The target, a YkgJ family cysteine cluster protein from Archaea: MELTEEDIRRIEKLGFKREGFTVTHADGRVTLKNVNGHCIFLDESTGKCTIYPHRPIGCRLYPIIYDEASGDVTVDPECPAAYTVSRKELEKARSKVLKLIKTIEREALARLRIHP

The starting design, a 94-residue helical minibinder: SSEELKEAADRILRLVAEGRFEEASREFDRRFRGFLAEVAEERARGGSSVYEELEEALRALERFLEEARRKGREISEESYVEMYRMYRRLTRLL

Predicted structure:
């Protein structure tokens, strides 16, 4: 899951250290850490997110995602509940997804410039 | 190979971030100029839409590097964002 700096700050306020839940990539993006093939905040015993009220924006919008191949907002075909997303729900989320992608891109570029 | 081209794209991104635009242009010429010519030929022969997307990404990177050599620090944020988007498209398709 790609993170904004706002997402990171929100999770840090819960008492987690940035380096403990993030991976920084060469392209300037920051993502959630995975442990054993799942999100670091997934409780395996319950199947629930341990930070649910404070989830990253991308997690709140899921299964509605940005598809880089088409350059469009779509429903993740890998989600078992994808068929439950109406066209109306998709259109309501479209602007939020596009705003998220722009924020991720601008923050990635900023991180690359900060480290010349 | 596609792995070598991905590494070259990453080098170009780092050079751009460091303001080393001439070096980034030389890396593009060395690694991508021939590939761009091949992609353009495949597109002209009616190849798949992948070749259209590759050509668009490569030409956008080329245009950015030409602009960057002329303008240096005066490059707009919008130009950097467009370059970044095309870099990600390129690495996804390689």
């Amino acid at each position: 899951m790609e993170l904004t700096e706002e997402d990171i700050r929100r999770i840090e306020k819960l008492g987690f250290k940035r380096e403990g839940f993030t991976v920084t990539h060469a392209d300037g993006r920051v993502t959630l850490k995975n442990v054993n093939g799942h999100c670091i905040f997934l409780d395996e015993s319950t199947g629930k997110c341990t930070i649910y009220p404070h989830r990253p924006i991308g997690c709140r919008l899921y299964p509605i995602i940005y598809d880089e191949a088409s350059g469009d907002v779509t429903v993740d075909p890998e989600c078992p509940a994808a068929y439950t997303v109406s066209r109306k729900e998709l259109e309501k989320a479209r602007s939020k997804v596009l705003k998220l992608i722009k924020t991720i891109e601008r923050e990635a570029l900023a991180r690359l410039r900060i480290h010349p | 190979s596609s792995e070598e081209l991905k590494e070259a794209a990453d080098r170009i991104l780092r050079l751009v971030a460091e303001g080393r635009f001439e070096e980034a242009s030389r890396e593009f010429d060395r690694r991508f100029r021939g590939f761009l010519a091949e992609v353009a030929e495949e597109r002209a022969r009616g190849g798949s839409s992948v070749y259209e997307e590759l050509e668009e990404a490569l030409r956008a990177l080329e245009r950015f590097l030409e602009e960057a050599r002329r303008k240096g620090r005066e490059i707009s944020e919008e130009s950097y964002v467009e370059m970044y988007r095309m870099y990600r498209r390129l690495t996804r398709l390689l």

The site combines a target helix running through K102, E105, R106, A108, L109, L112 and R113 with strand residues R29 and Y66 and nearby loops, which supply E2, A26, D27, E68, A69, H115 and P116. The binder meets it mainly with helix 4, with some help from helix 1. All structures and binding effects described here come from prediction, not from measurement. Each mutant is made from the incumbent, the best design so far, and is compared with it.

L13K puts a charge on binder helix 1, where the leucine rests against the target's L112. The mutant ranks far lower and is set aside. No reliable bound arrangement emerges, so there are no new contacts to read. The likely cost is placing an ammonium group, which needs water or an acidic partner, against a nonpolar side chain.

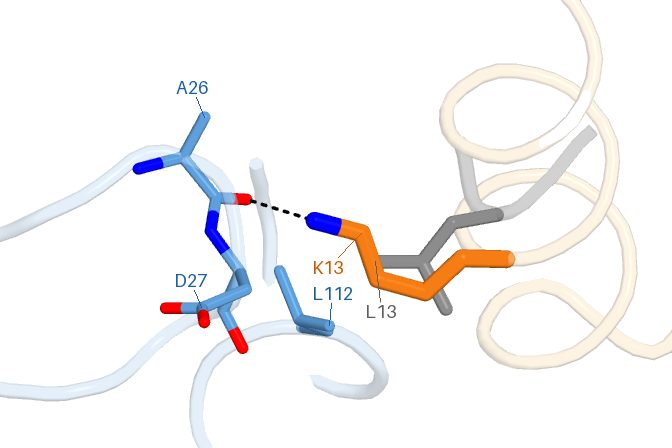
L13K near the target's A26, D27 and L112, with the old side chain in gray, the new one in orange and target residues in blue. Dashes in these pictures mark polar contacts in a single prediction; the text counts only contacts that most of the models share.

Y80I replaces a helix 4 tyrosine that only grazes the target's L109. This mutation is computed to be favorable, and the mutant becomes the incumbent. I80 packs against L109, while the binder's E77, initially paired with the target's R106, now forms a salt bridge with the target's R113. The binder's A17 also makes a backbone hydrogen bond to R113. Removing the bulky ring probably lets the binder settle more comfortably against the target helix.

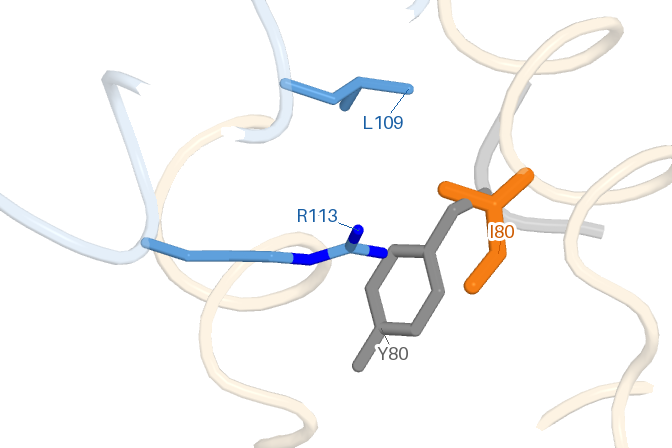
Y80I beside the target's L109 and R113.

E77N removes the acid from that salt bridge with the target's R113. The ranking is about the same, so E77 stays. The binder shifts on the target: N77 lies against the target's P116, and binder residues L13 and A17 pick up the target's I114. Meanwhile A17 loses its hydrogen bond, and the binder's L13 and E18 leave the target's D27 and P116, respectively. The new packing seems to offset the losses.

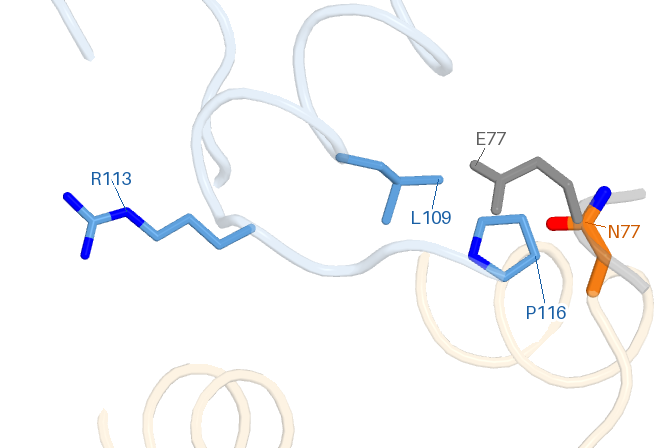
E77N with the target's L109, R113 and P116.

A17R lengthens the helix 1 residue that makes a backbone hydrogen bond to the target's R113. It is computed to be strongly unfavorable and is dropped. The prediction settles on no dependable complex. An arginine could keep a backbone bond, so the trouble probably lies in the side chain, which brings bulk and positive charge close to the end of the target helix and to R113 itself.

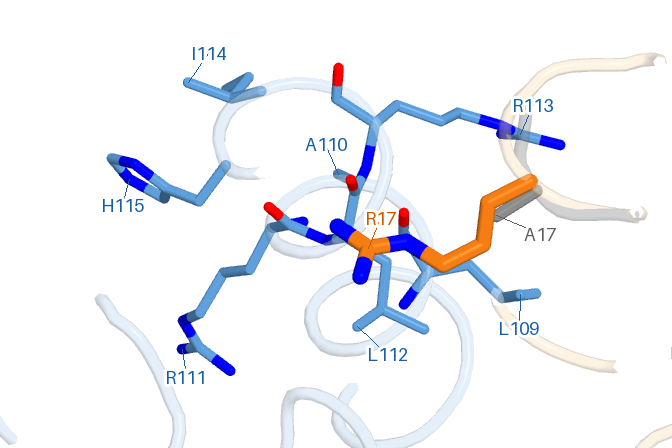
A17R laid onto the earlier design's pose, beside target residues L109 through H115.

R85K exchanges one basic residue for another on helix 4, where the arginine forms a salt bridge with the target's E105. The modelled interaction is essentially unchanged, and the incumbent stands. K85 packs against E105 and keeps the salt bridge, and the binder's R14 gains a hydrogen bond to the backbone of the target's A26. Either long, positive side chain appears able to serve this glutamate.

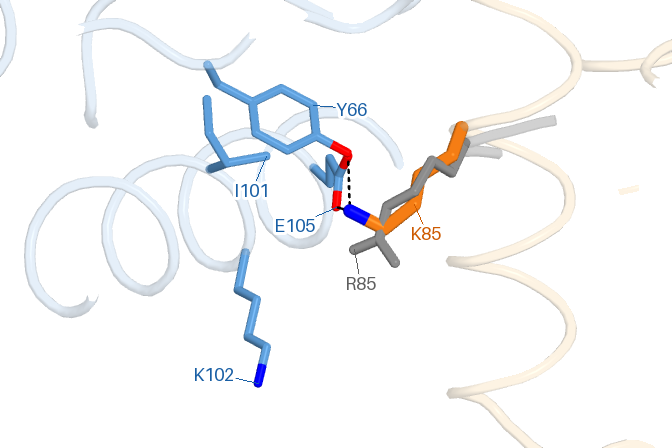
R85K among the target's Y66, I101, K102 and E105.

I80E puts an acid in place of the isoleucine that packs on the target's L109. The mutant ranks level with the incumbent, which keeps I80. E80 takes over the salt bridge to the target's R113 from the binder's E77, and the binder's R89 reaches the target's A69. The hydrogen bond from binder A17 goes, as does the packing of binder Y84 on target D27. Position 80 apparently can use either L109 or R113, and both side chains that do so are smaller than the original tyrosine.

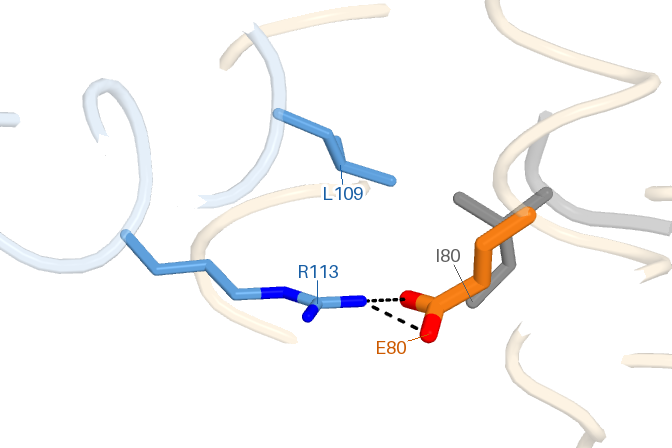
I80E next to the target's L109 and R113.

R92A shortens a residue near the end of helix 4 that makes only a glancing contact with the target's E68. The modelled interaction gets much stronger, and this mutant takes over as the incumbent, carrying both Y80I and R92A. A92 packs on the target's E68 and A69, and the binder's R89 and L93 close in on A69 too. The A17 hydrogen bond is lost, along with the packing of binder V81 on target E105 and of binder Y84 on target D27. Although an arginine near a glutamate looks attractive, this one probably held the helix away from the loop, and a methyl group lets the surfaces meet.

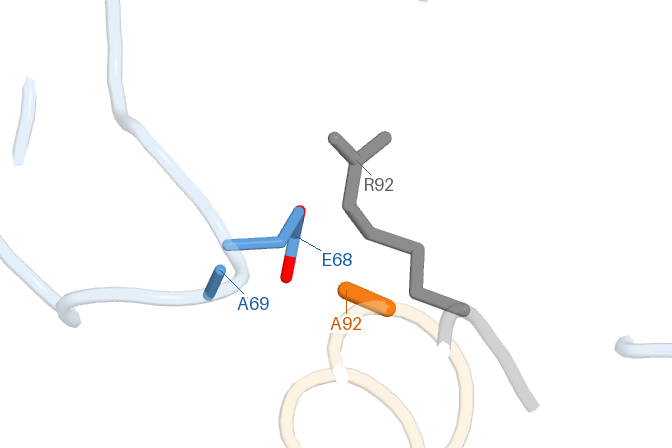
R92A against the target's E68 and A69.

R33S alters a helix 2 residue with no lasting contact with the target. The ranking hardly moves, and the mutation is not kept. S33 makes no steady contact either, as expected for a position outside the interface. The backbone hydrogen bond between binder A17 and target R113 returns without evident benefit.

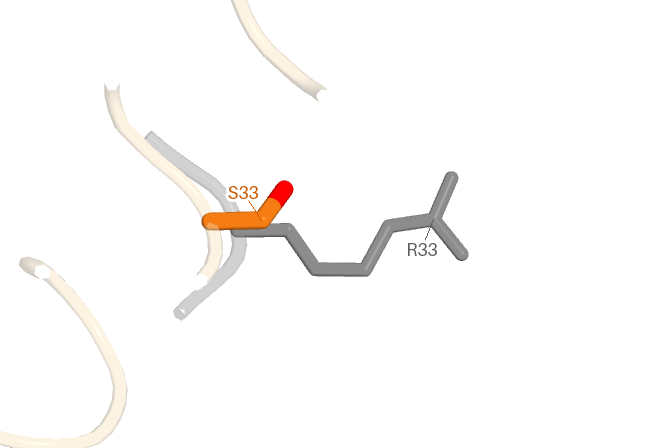
R33S, with no target residue near enough to be drawn.

V81L enlarges a helix 4 side chain that sits against the target's R106 and L109. It is computed to be about neutral, so V81 remains. The leucine keeps both partners and adds the target's E105, and the binder's A17 regains its hydrogen bond. There seems to be room for a slightly larger nonpolar residue, but little reward for filling it.

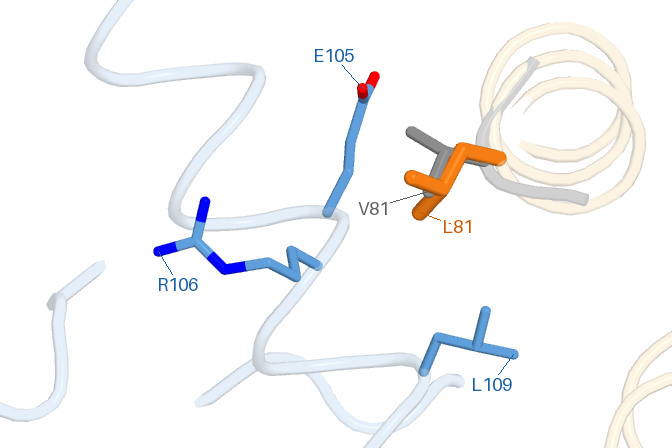
V81L with the target's E105, R106 and L109.

E18Q neutralizes a helix 1 glutamate that just brushes the target's P116. The mutant ranks alongside the incumbent and does not replace it. Q18 lightly touches the target's L112 and P116. Elsewhere the A17 hydrogen bond appears, and the binder's Y84 and R85 pack on the target's R29 and Y66, respectively. The charge at this peripheral position probably matters little, and the added contacts bring no clear gain.

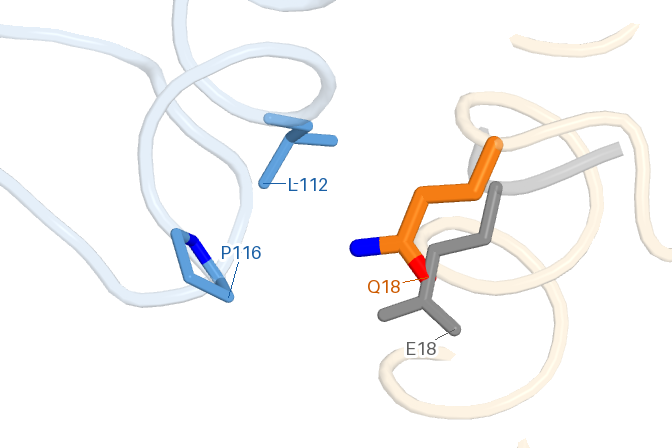
E18Q near the target's L112 and P116.

R31H changes another helix 2 residue that stays clear of the target. The modelled interaction holds steady, and the incumbent is retained. H31 also finds no regular partner, and the other contacts are unaffected, which suggests that this position has little say in binding.

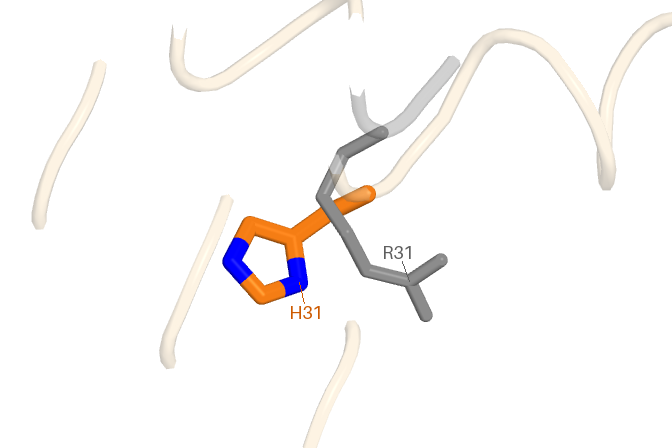
R31H, too far from the target for any of its residues to be drawn.

E78K reverses the charge of a helix 4 residue that has no steady contact with the target. This mutant ranks lower and is discarded. K78 makes no steady contact either, but the interface around it changes. The binder's E77 loses its salt bridge with the target's R113, and the binder's R14 loses its hydrogen bond to the backbone of the target's H115. Binder residues A17 and I80 now touch the target's I114, and I80 also meets P116. No direct contact explains the result, though a lysine may be unwelcome near the target's positive R106.

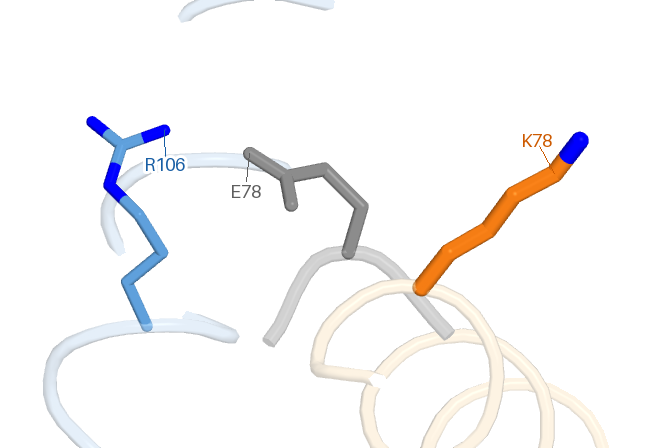
E78K in the vicinity of the target's R106.

V81R introduces a long, charged side chain where the valine packs on the target's R106 and L109. The modelled interaction gets weaker, so the valine is kept. R81 forms a salt bridge with the target's E105 and packs on E105 and K102, but it gives up the valine's partners and brings its charge close to that of K102. Since leucine preserves the original packing and is tolerated, lost nonpolar contact and repulsion probably outweigh the new ion pair.

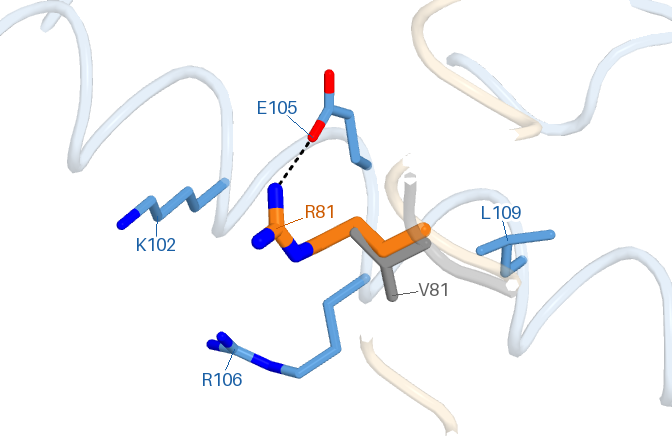
V81R among the target's K102, E105, R106 and L109.

E77L substitutes a nonpolar side chain for the glutamate paired with the target's R113. It is computed to be highly unfavorable and is not adopted. L77 merely skims the target's L109. Losing the salt bridge may not be the whole explanation, because asparagine was tolerated in an earlier incumbent, with a shifted pose. More likely, this spot between the target's R106 and R113 suits a polar residue, and leucine gives up the ion pair without finding packing to replace it.

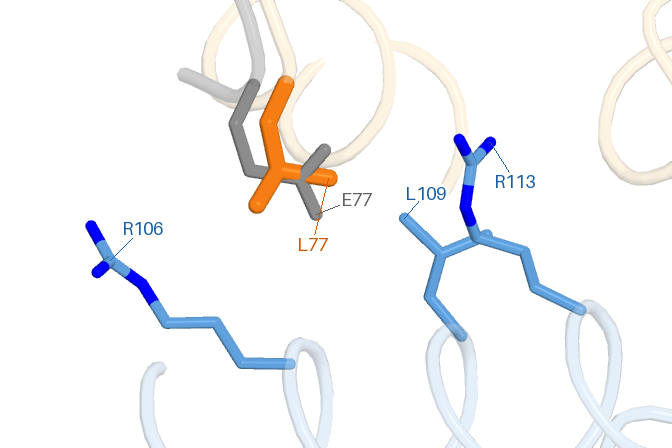
E77L with the target's R106, L109 and R113.

R88Y replaces a helix 4 arginine that forms salt bridges with the target's E2, D27 and E68, packs on R29 and E68, and sits close to the like charge of R29. The mutant ranks much lower, and R88 stays. Y88 still packs on R29 and E68 and hydrogen bonds to E2. The binder's Y84 gains a hydrogen bond to R29 and the A17 bond returns, but the binder's A92 no longer packs on E68. The rigid ring may fit this crowded junction poorly and disturb the close approach of the helix end.

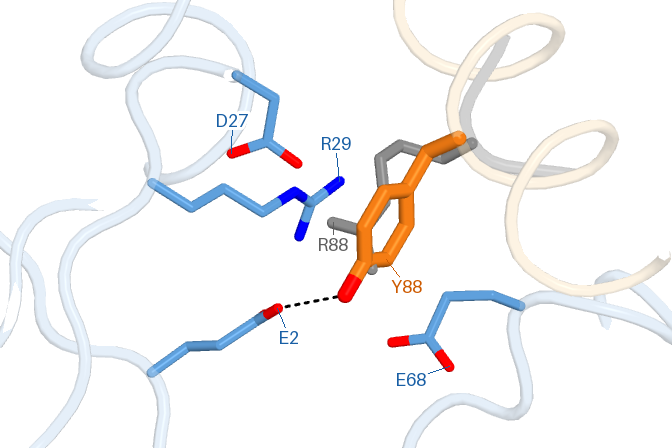
R88Y surrounded by the target's E2, D27, R29 and E68.

R88V puts a small, branched residue in place of the same arginine, with its salt bridges to the target's E2, D27 and E68. The computed effect is close to neutral, and the incumbent is unchanged. V88 packs on the target's R29 and E68, and the binder's A92 keeps its contacts, although the binder's R14 loses its hydrogen bond to the target's H115. The salt bridges therefore look dispensable, perhaps because repulsion from R29 and the cost of shedding water offset them. This also points to shape, more than lost charge, as the tyrosine's problem.

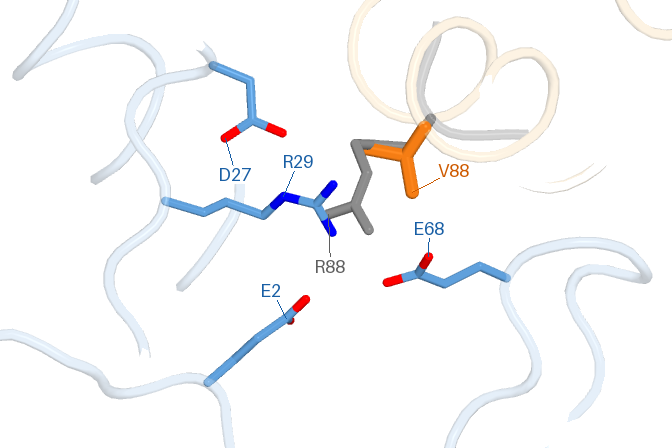
R88V amid the target's E2, D27, R29 and E68.

L13V trims the helix 1 leucine, which in the incumbent packs on the target's D27 and L112. The mutant ranks neither clearly higher nor lower, so L13 is retained. V13 keeps L112 but no longer reaches D27, to which the binder's Y87 now makes a hydrogen bond. The A17 bond reappears as well. Taken with the lysine mutant, this suggests that nonpolar character at position 13 counts for more than exact size.

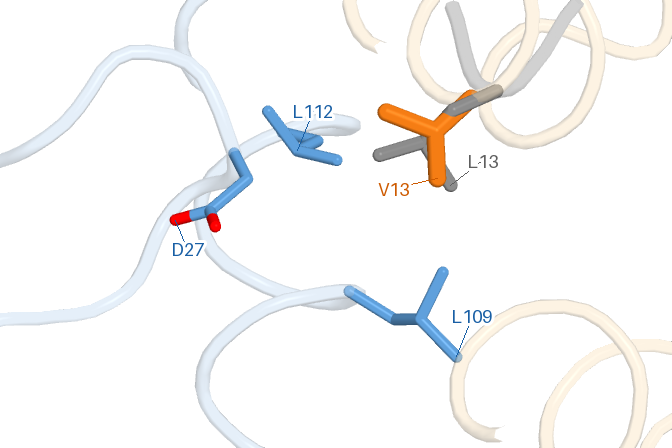
L13V beside the target's D27, L109 and L112.

Y84P removes a helix 4 tyrosine that hydrogen bonds to the backbone of the target's D27 and packs on E105, A108 and L109. The modelled interaction gets far weaker, and the mutation is rejected. P84 touches only E105. The binder's R14 also loses its bond to the target's H115, and the binder's A92 loses its packing on the target's E68. The ring that linked the target's loop and helix is gone, and proline, lacking a backbone NH, probably distorts helix 4 as well. This mutant cannot separate the two effects.

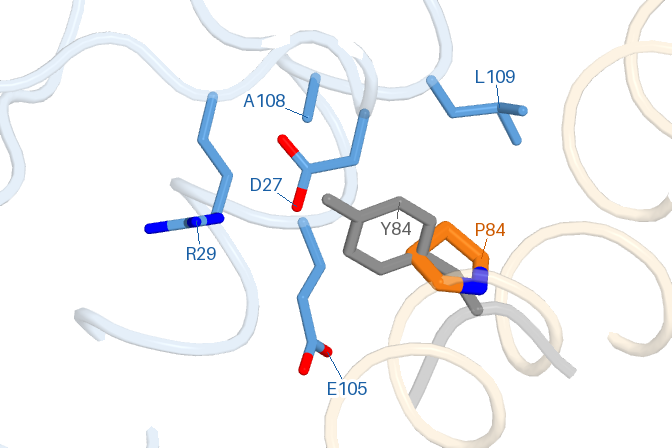
Y84P with the target's D27, R29, E105, A108 and L109.

The best design overall carries Y80I and R92A. It ranks far higher than the start, and its interface is predicted with confidence.

Its sequence is: SSEELKEAADRILRLVAEGRFEEASREFDRRFRGFLAEVAEERARGGSSVYEELEEALRALERFLEEARRKGREISEESIVEMYRMYRRLTALL

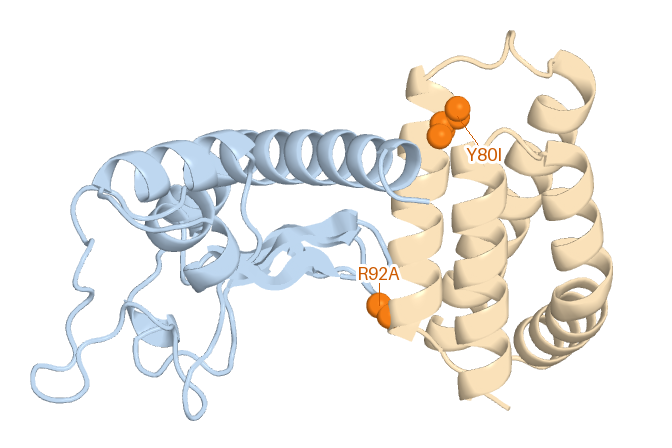
The whole final complex, with the target in pale blue, the binder in pale orange and the side chains that differ from the start as orange spheres.

For this target, the predictions favor a binder whose helix 4 lies closely along both the target helix and the E68–A69 loop. Y84 occupies the center, packing on the target's E105, A108 and L109 and bonding to the backbone of D27, and is best retained, although only proline was tried in its place. Binder position 81 suits valine or leucine against L109, and position 80 suits isoleucine, or a glutamate that reaches the target's R113. Alanine at 92 gives the largest predicted gain, apparently by letting the binder's R89 and L93 meet the target's A69.

Among the binder's polar positions, the predictions favor a polar residue at 77, with glutamate pairing with the target's R113, and accept arginine or lysine at 85 opposite the target's E105. Position 88 takes arginine or valine. On helix 1, they favor a nonpolar residue at 13 against the target's L112 and alanine over arginine at 17. Binder positions 18, 31 and 33 tolerate the substitutions tried.

The predictions argue against positive charge at binder positions 13, 17, 78 and 81, all on the side of the interface nearest the basic target helix. They also disfavor leucine at 77, tyrosine at 80 or 88, proline at 84 and arginine at 92. Both predicted improvements come from replacing a large side chain that hardly engages the target with a smaller one that packs against it.